Scientist: An arginine stands out on one helix of our target, its charge beside a run of hydrophobic side chains. The target is a Roadblock/LAMTOR2 domain-containing protein from Candidatus Lokiarchaeota archaeon, and the binder is a 76-residue miniprotein.

Target sequence: MVFKSIERIKQAIPDILHIAMFYNNGTIFETTFSQDLNIPKLGENFAEILKRFRKVYNLLNFDYNKYEKVIFETEDISIFIIKLGEESNIALFFKKEEPQDINLKPIRKYLDRIQELIDMDKEEL

Starting binder: NSFFDTYDILVSTYNKFFDSMNLKEVQILAYLVEIELIVMEILYGDSKDPDIIEKVKILKSILKKLEEKIEKLKKQ

The two are predicted to dock like this:
Amino acid sequence: MVFKSIERIKQAIPDILHIAMFYNNGTIFETTFSQDLNIPKLGENFAEILKRFRKVYNLLNFDYNKYEKVIFETEDISIFIIKLGEESNIALFFKKEEPQDINLKPIRKYLDRIQELIDMDKEEL
Amino acid sequence: NSFFDTYDILVSTYNKFFDSMNLKEVQILAYLVEIELIVMEILYGDSKDPDIIEKVKILKSILKKLEEKIEKLKKQ
């Protein structure tokens, strides 16, 4: 079910290189990355990023529950980390051919659907 | 001499800014530098590109200075 939504996201934004969906604790539960990569380490790195963002929000007295997304851009790759639910997140990796804003509008409904499916799976477990 | 005076003012202002940072401000900056280092690890962890290696080295040097300042401020 979540796999279908990944395919729709990739079809809507063909420039996406990879997708990783993960819980705040760093467990990656869906990804397009090859299993040749150290997926547990990738998830650990995402958890450490979110942990530090939470600490920054706490120091600024900002409600971390209102965090929606963060964008990391380098010269050749962008990473979008988007909050799906209270504990769930999606990372989108883009290769940048030119410095331009990436439009997420085409996939907003698929992101919402993914969270619905996550919630349904939690009810079964 | 106005150009040289402006440069000295900017350098002095930057140094005063860092010296005047409180514990909270230094902690926030250290977390942000740590996040940048993690992102570099995700994207370029095995890179042998000299420019990438130098950027990581600079970030680690900055983090070390921030961590030293945090320890000093915690002892006050």
């Amino acid at each position: 079910m979540v796999f279908k939504s990944i395919e729709r996201i990739k079809q809507a934004i063909p420039d996406i290189l990879h997708i990783a969906m993960f819980y705040n604790n760093g467990t990656i539960f869906e990804t397009t990355f090859s299993q040749d990569l150290n997926i547990p380490k990738l998830g650990e790195n995402f958890a450490e990023i979110l942990k530090r963002f939470r600490k920054v929000y706490n120091l600024l007295n900002f409600d971390y529950n209102k965090y929606e997304k963060v964008i990391f851009e380098t010269e050749d790759i962008s990473i979008f980390i988007i909050k799906l639910g209270e504990e769930s997140n999606i990372a989108l990796f883009f290769k940048k051919e030119e410095p331009q804003d990436i439009n997420l509008k085409p996939i907003r409904k698929y992101l919402d659907r993914i969270q619905e499916l996550i919630d349904m799976d939690k009810e079964e477990l | 001499n106005s150009f040289f005076d402006t440069y000295d003012i900017l350098v002095s202002t930057y140094n005063k800014f860092f010296d005047s940072m409180n514990l909270k401000e230094v902690q926030i900056l250290a977390y942000l530098v740590e996040i940048e280092l993690i992102v570099m690890e995700i994207l370029y962890g095995d890179s042998k590109d000299p420019d990438i290696i130098e950027k990581v080295k600079i970030l680690k040097s900055i983090l070390k200075k921030l961590e030293e300042k945090i320890e000093k401020l915690k002892k006050q």

Colleague: That is the target's R52. The binder's second helix lies along the target helix carrying it and reaches the neighboring strands. All structures and binding effects here come from computation, not measurement.

Scientist: What does E34K+I35S+I38R do to the binder?

Colleague: It is predicted to bind far worse, with no reliable placement on the target. In the incumbent, our best design so far, E34 forms a salt bridge with target R52, while I35 and I38 lie against target I49 and R52. Adding positive charges there and removing hydrophobic bulk could each hurt.

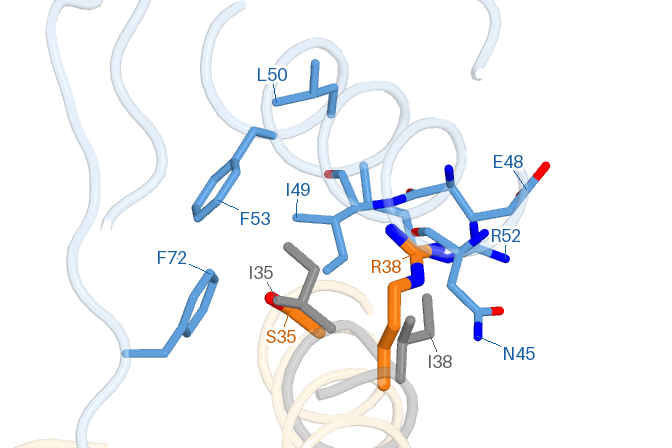
I38R and I35S overlaid on the incumbent's pose near target I49, R52 and F53, with old side chains gray, new ones orange and target residues blue. Dashes in these pictures mark polar contacts in a single prediction; some don't hold up in repeat predictions, and the text doesn't count them.

Scientist: And L32Q+E34A?

Colleague: A large predicted loss, and the pose is uncertain. L32 only grazes target V56, whereas alanine at 34 cannot pair with target R52. I suspect the missing salt bridge, but the changes aren't separated.

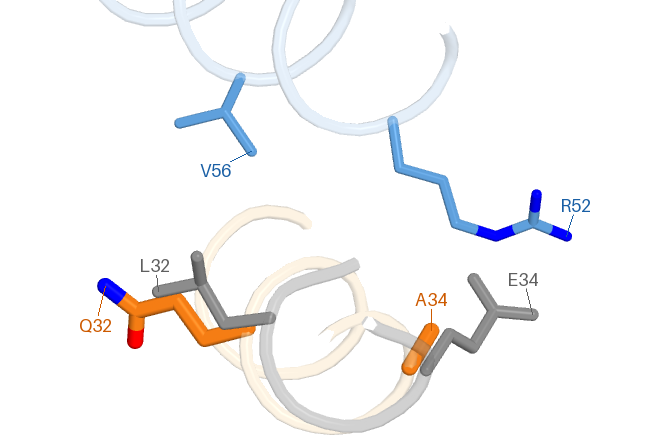
E34A and L32Q superimposed on the incumbent's pose beside target R52 and V56.

Scientist: How does I28K+Y31W fare?

Colleague: It underperforms badly in silico, without a dependable pose. I28 covers target V56, L59 and L60, a greasy patch ill suited to lysine's charge. Y31 lies along target R52, K55, V56 and L59, where tryptophan may be too bulky.

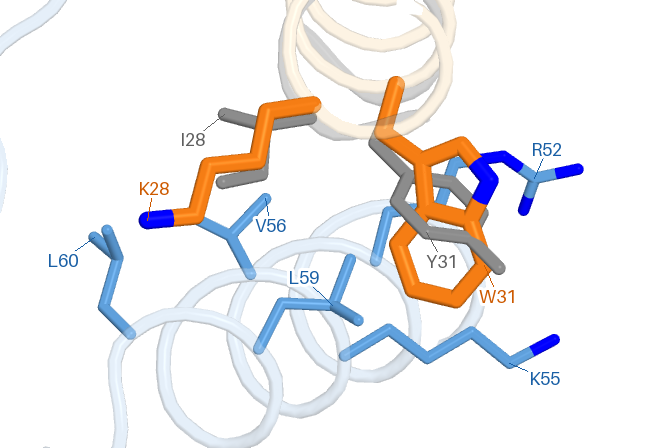
Y31W and I28K placed on the incumbent's pose by target R52, K55, V56, L59 and L60.

Scientist: What about F4K+Q27K?

Colleague: The predicted effect is positive, so this candidate becomes the incumbent. Q27 only brushes target L59, while K27 rests against it, presumably through its long hydrocarbon stem. F4 has no lasting contact, and K4 just reaches target K96. Nearby, binder T6 gains hydrogen bonds to the backbone of target E73, which may outweigh binder D5 approaching the like-charged target E75. Neither change can take sole credit.

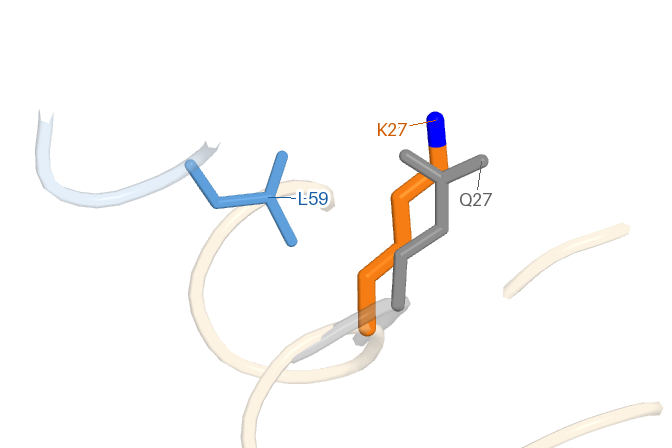
Q27K next to target L59.

Scientist: From there, K4R+E34P+I35E?

Colleague: That is predicted to be very harmful, and no trustworthy complex emerges. Position 4 is peripheral, but proline removes the salt bridge to target R52 and tends to break helices. Glutamate at 35 would bring a charge against target I49, F53 and F72.

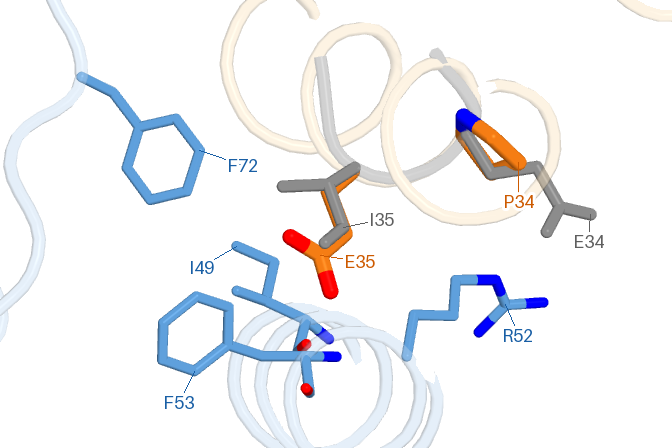
I35E and E34P overlaid on the incumbent's pose near target I49, R52, F53 and F72.

Scientist: Take K24W+E34D+I35F.

Colleague: It is predicted to bind much worse, with the pose in doubt. Tryptophan cannot mimic K24's hydrogen bond to the backbone of target L59. Aspartate keeps the charge but may fall short of target R52, and phenylalanine may crowd I35's niche. Matching charge or greasiness may not suffice when shape differs.

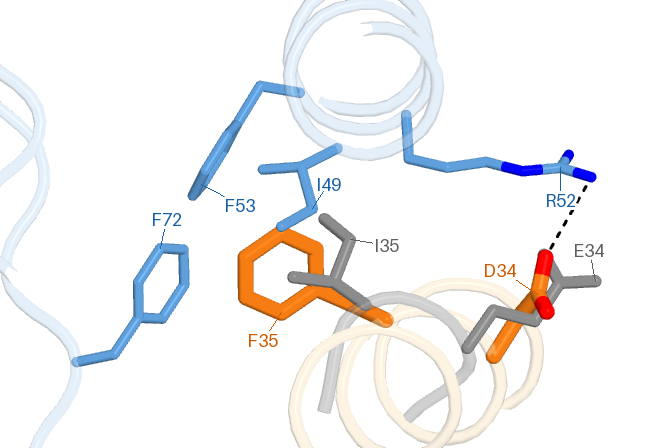
I35F and E34D among target I49, R52, F53 and F72.

Scientist: What happens with F3T+K24I?

Colleague: It is predicted to be harmless, about level with the incumbent, which stays. Position 3 trades a faint contact with target E73 for one with target K96. I24 loses the hydrogen bond to target L59, and binder L32 slips off target V56, so those contacts look dispensable.

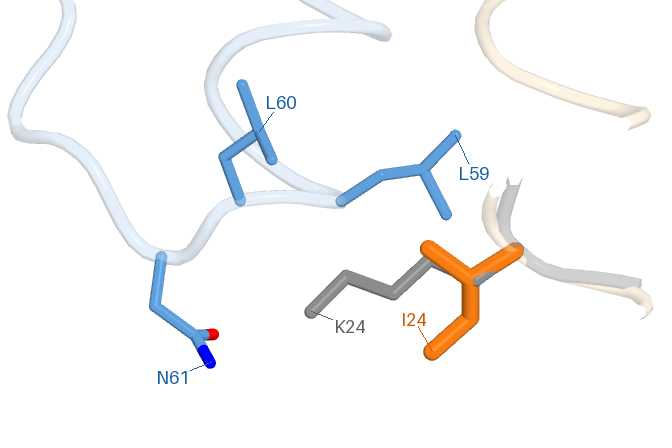
K24I beside target L59, L60 and N61.

Scientist: And K24R+I28V?

Colleague: The predicted effect is neutral, so neither change is kept. R24 leans on target L59 instead of hydrogen bonding to it. The smaller V28 gives up target V56 but still covers L59 and L60, which seems enough.

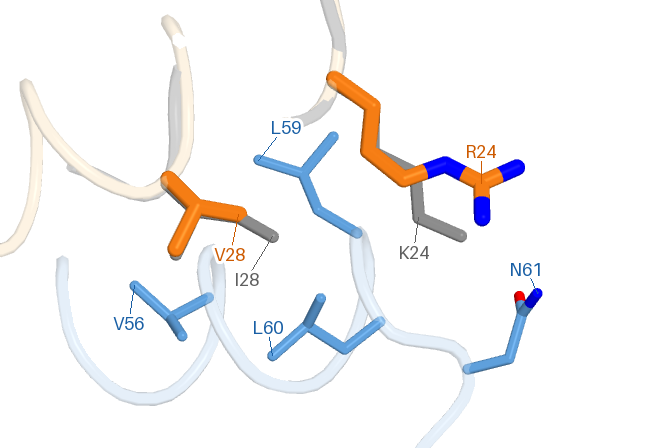
I28V and K24R near target V56, L59, L60 and N61.

Scientist: How about I35M+E41P+Y44G?

Colleague: The predicted loss is large, and the binder's position is unresolved. Methionine replaces I35's branched shape with a flexible chain. E41 hardly meets target N45, but proline there could distort the helix. Glycine removes Y44's hydrogen bonds to target T74 and D76. Any of these could be responsible.

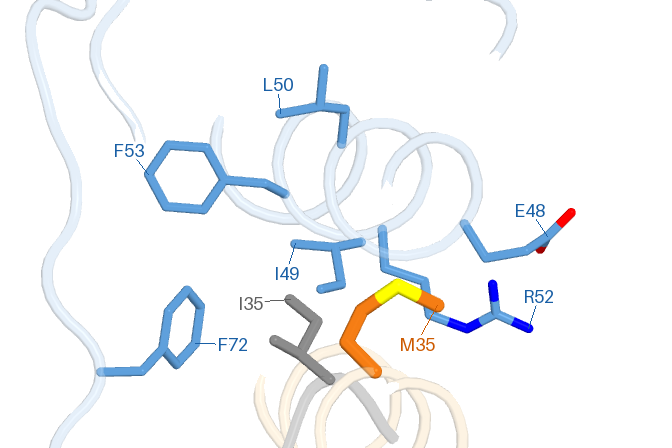
I35M superimposed on the incumbent's pose near target I49, R52, F53 and F72.

Scientist: What does F3T+L43I give?

Colleague: It underperforms in silico. L43 nestles against target I77, I79 and F93; isoleucine, branching closer to the backbone, trades F93 for T74. T3 makes no lasting contact, and binder T6 loses its bonds to target E73, although binder Y44 now leans on target D76. Since F3T is tolerated alongside K24I, L43I is the likelier cause.

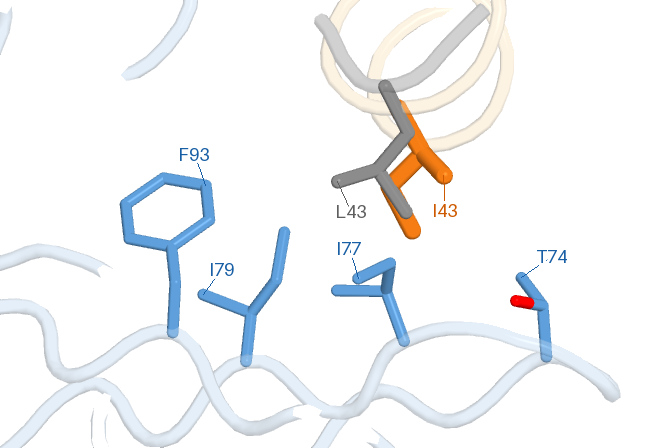
L43I with target T74, I77, I79 and F93.

Scientist: Consider N1R+I42N+Y44I.

Colleague: The predicted effect is strongly negative, leaving no credible pose. N1 has no steady partner. Binder I42, though, sits among target L42, N45, F46 and F93, a mostly nonpolar spot that probably disfavors asparagine. Isoleucine at 44 also lacks tyrosine's hydroxyl for bonding to target T74 and D76.

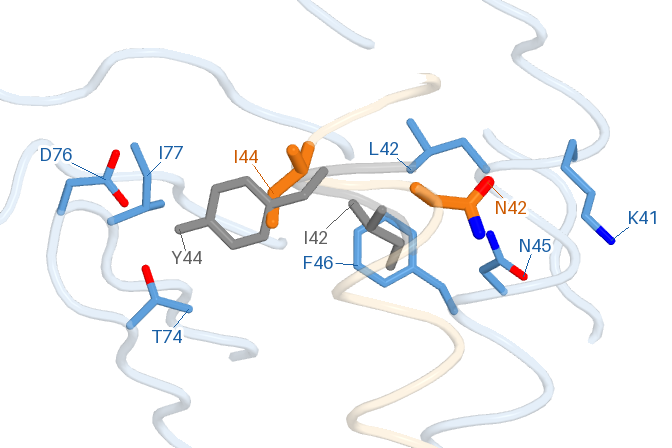
I42N and Y44I placed on the incumbent's pose by target L42, N45, F46, T74 and D76.

Scientist: And T6N+V39Y+I42A?

Colleague: That candidate is predicted to bind far worse, and its placement is unreliable. V39 meets target F72, where tyrosine may not fit, and alanine would leave much of I42's space empty. T6N could also disturb the bonding to target E73.

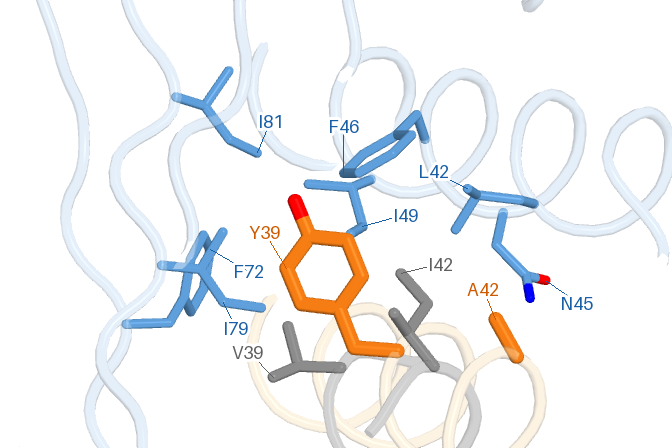
V39Y and I42A overlaid on the incumbent's pose near target L42, F46, I49 and F72.

Scientist: What about E34Y+E36D?

Colleague: It underperforms by a wide margin in silico, with no convincing pose. Tyrosine might stack on target R52 but cannot form the salt bridge. E36 only skims target F72, though aspartate there could also weaken the helix.

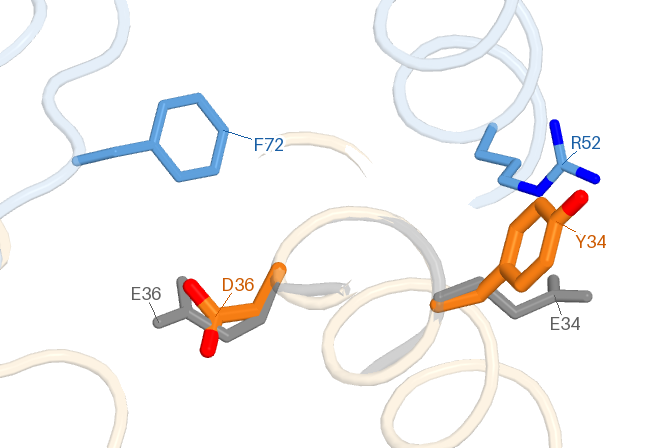
E34Y and E36D superimposed on the incumbent's pose beside target R52 and F72.

Scientist: How does I28V+M40Y+D51K fare?

Colleague: It brings a predicted gain and becomes the incumbent. Neither M40 nor D51 holds a steady contact, whereas Y40 rests on target T74 and K51, on the binder's third helix, forms a salt bridge with target E75. V28 again lets go of target V56, and binder K24 loses its hydrogen bond. Because I28V is neutral alongside K24R, the new contacts are the likelier source, though neither is isolated.

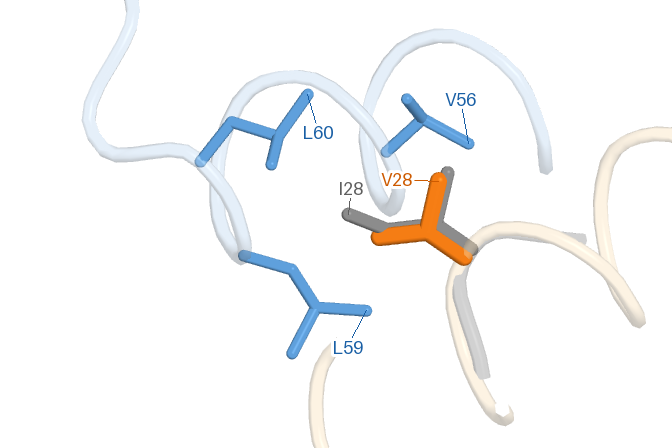
I28V next to target V56, L59 and L60.

Scientist: On that design, E34Y+V39A+I42V?

Colleague: It is predicted to be severely harmful, and the complex is poorly defined. The salt bridge to target R52 goes, while smaller side chains at 39 and 42 would offer less surface to target F72, F46 and F93.

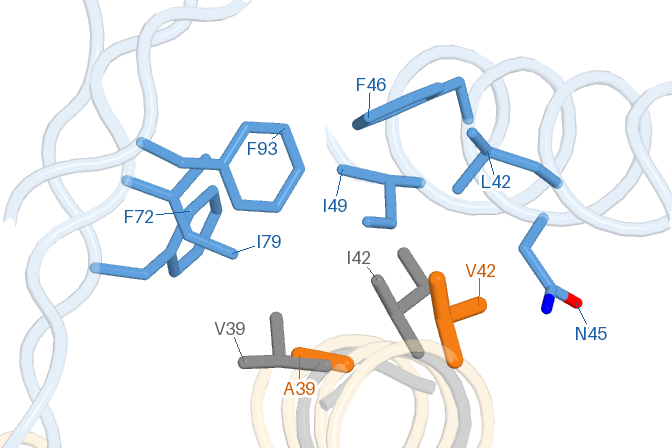
I42V and V39A placed on the incumbent's pose near target F46, F72 and F93.

Scientist: And just E34Y+I42V?

Colleague: Again a large predicted loss with no reliable pose, so the drop doesn't require V39A. E34Y is a recurring suspect, but valine may also underfill the space by target L42 and F46.

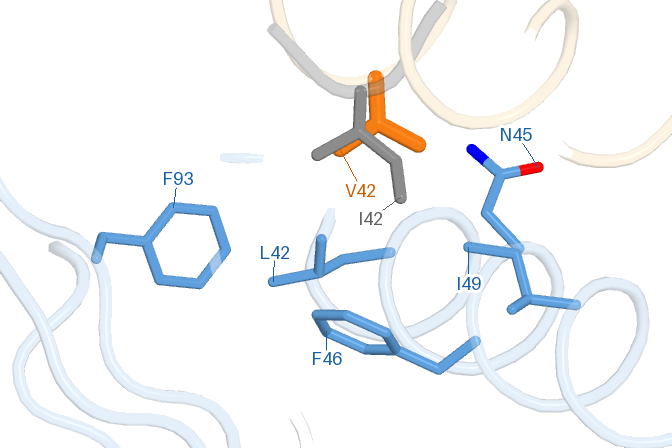
I42V overlaid on the incumbent's pose among target L42, N45, F46, I49 and F93.

Scientist: What does Y31K+I38A+L43V do?

Colleague: Its predicted effect is sharply negative, and the pose is unsettled. Lysine replaces a broad ring with a positive charge near target R52 and K55. Alanine strips away I38's cover of target N45, E48, I49 and R52, and valine shortens the reach toward target F93. All could contribute.

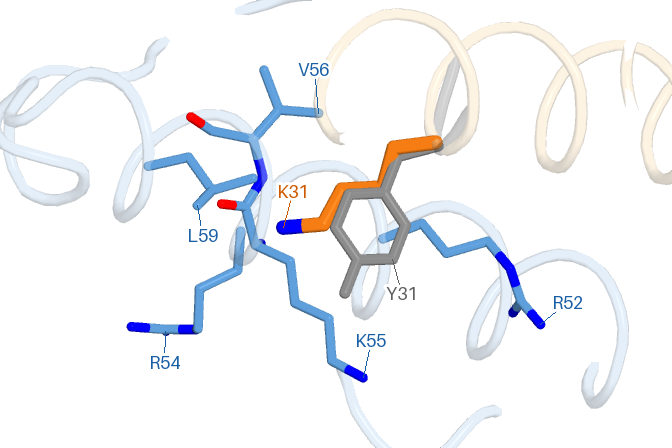
Y31K superimposed on the incumbent's pose by target R52, K55, V56 and L59.

Scientist: And Y31F+E41D?

Colleague: It is predicted to bind worse. F31 keeps tyrosine's partners, D41 turns a glancing contact with target N45 into a hydrogen bond, and binder L43 also reaches target T74. The contacts don't explain the loss.

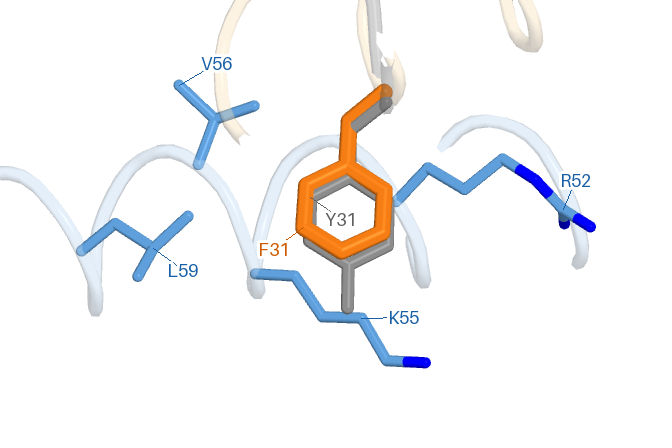
Y31F against target R52, K55, V56 and L59.

Scientist: Which design comes out best?

Colleague: The one carrying F4K+Q27K+I28V+M40Y+D51K. It is predicted to bind far better than the start, with a confidently modelled interface in which binder K55 also pairs with target E75.

Final binder: NSFKDTYDILVSTYNKFFDSMNLKEVKVLAYLVEIELIVYEILYGDSKDPKIIEKVKILKSILKKLEEKIEKLKKQ

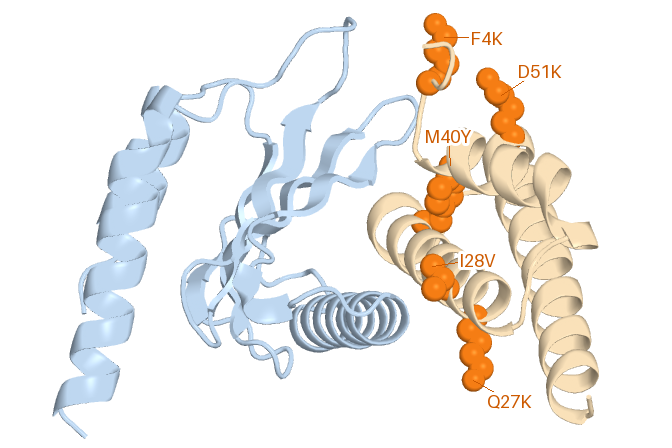
The whole final complex, target pale blue and binder pale orange, with side chains that differ from the start as orange spheres.

Scientist: So what does this target want from a binder?

Colleague: The predictions favor a helix with closely fitted hydrophobic side chains: isoleucine at 35, 38 and 42 along the target helix, valine at 39 against target F72, and leucine at 43 toward target F93. They favor glutamate at 34 for target R52, and tyrosines at 31 and 44, the latter bonding to target T74 and D76.

Around that core, position 28 accepts isoleucine or valine, and 24 tolerates varied side chains. The predicted gains come with added edge contacts: lysine at 27 on target L59, backbone bonding to target E73, tyrosine at 40 on target T74, and lysine at 51 near target E75.

Since every candidate combines changes, single-position preferences remain inferences. Still, the predictions argue against replacing E34, putting proline in the binding helix, or adding charge to or resizing the hydrophobic core.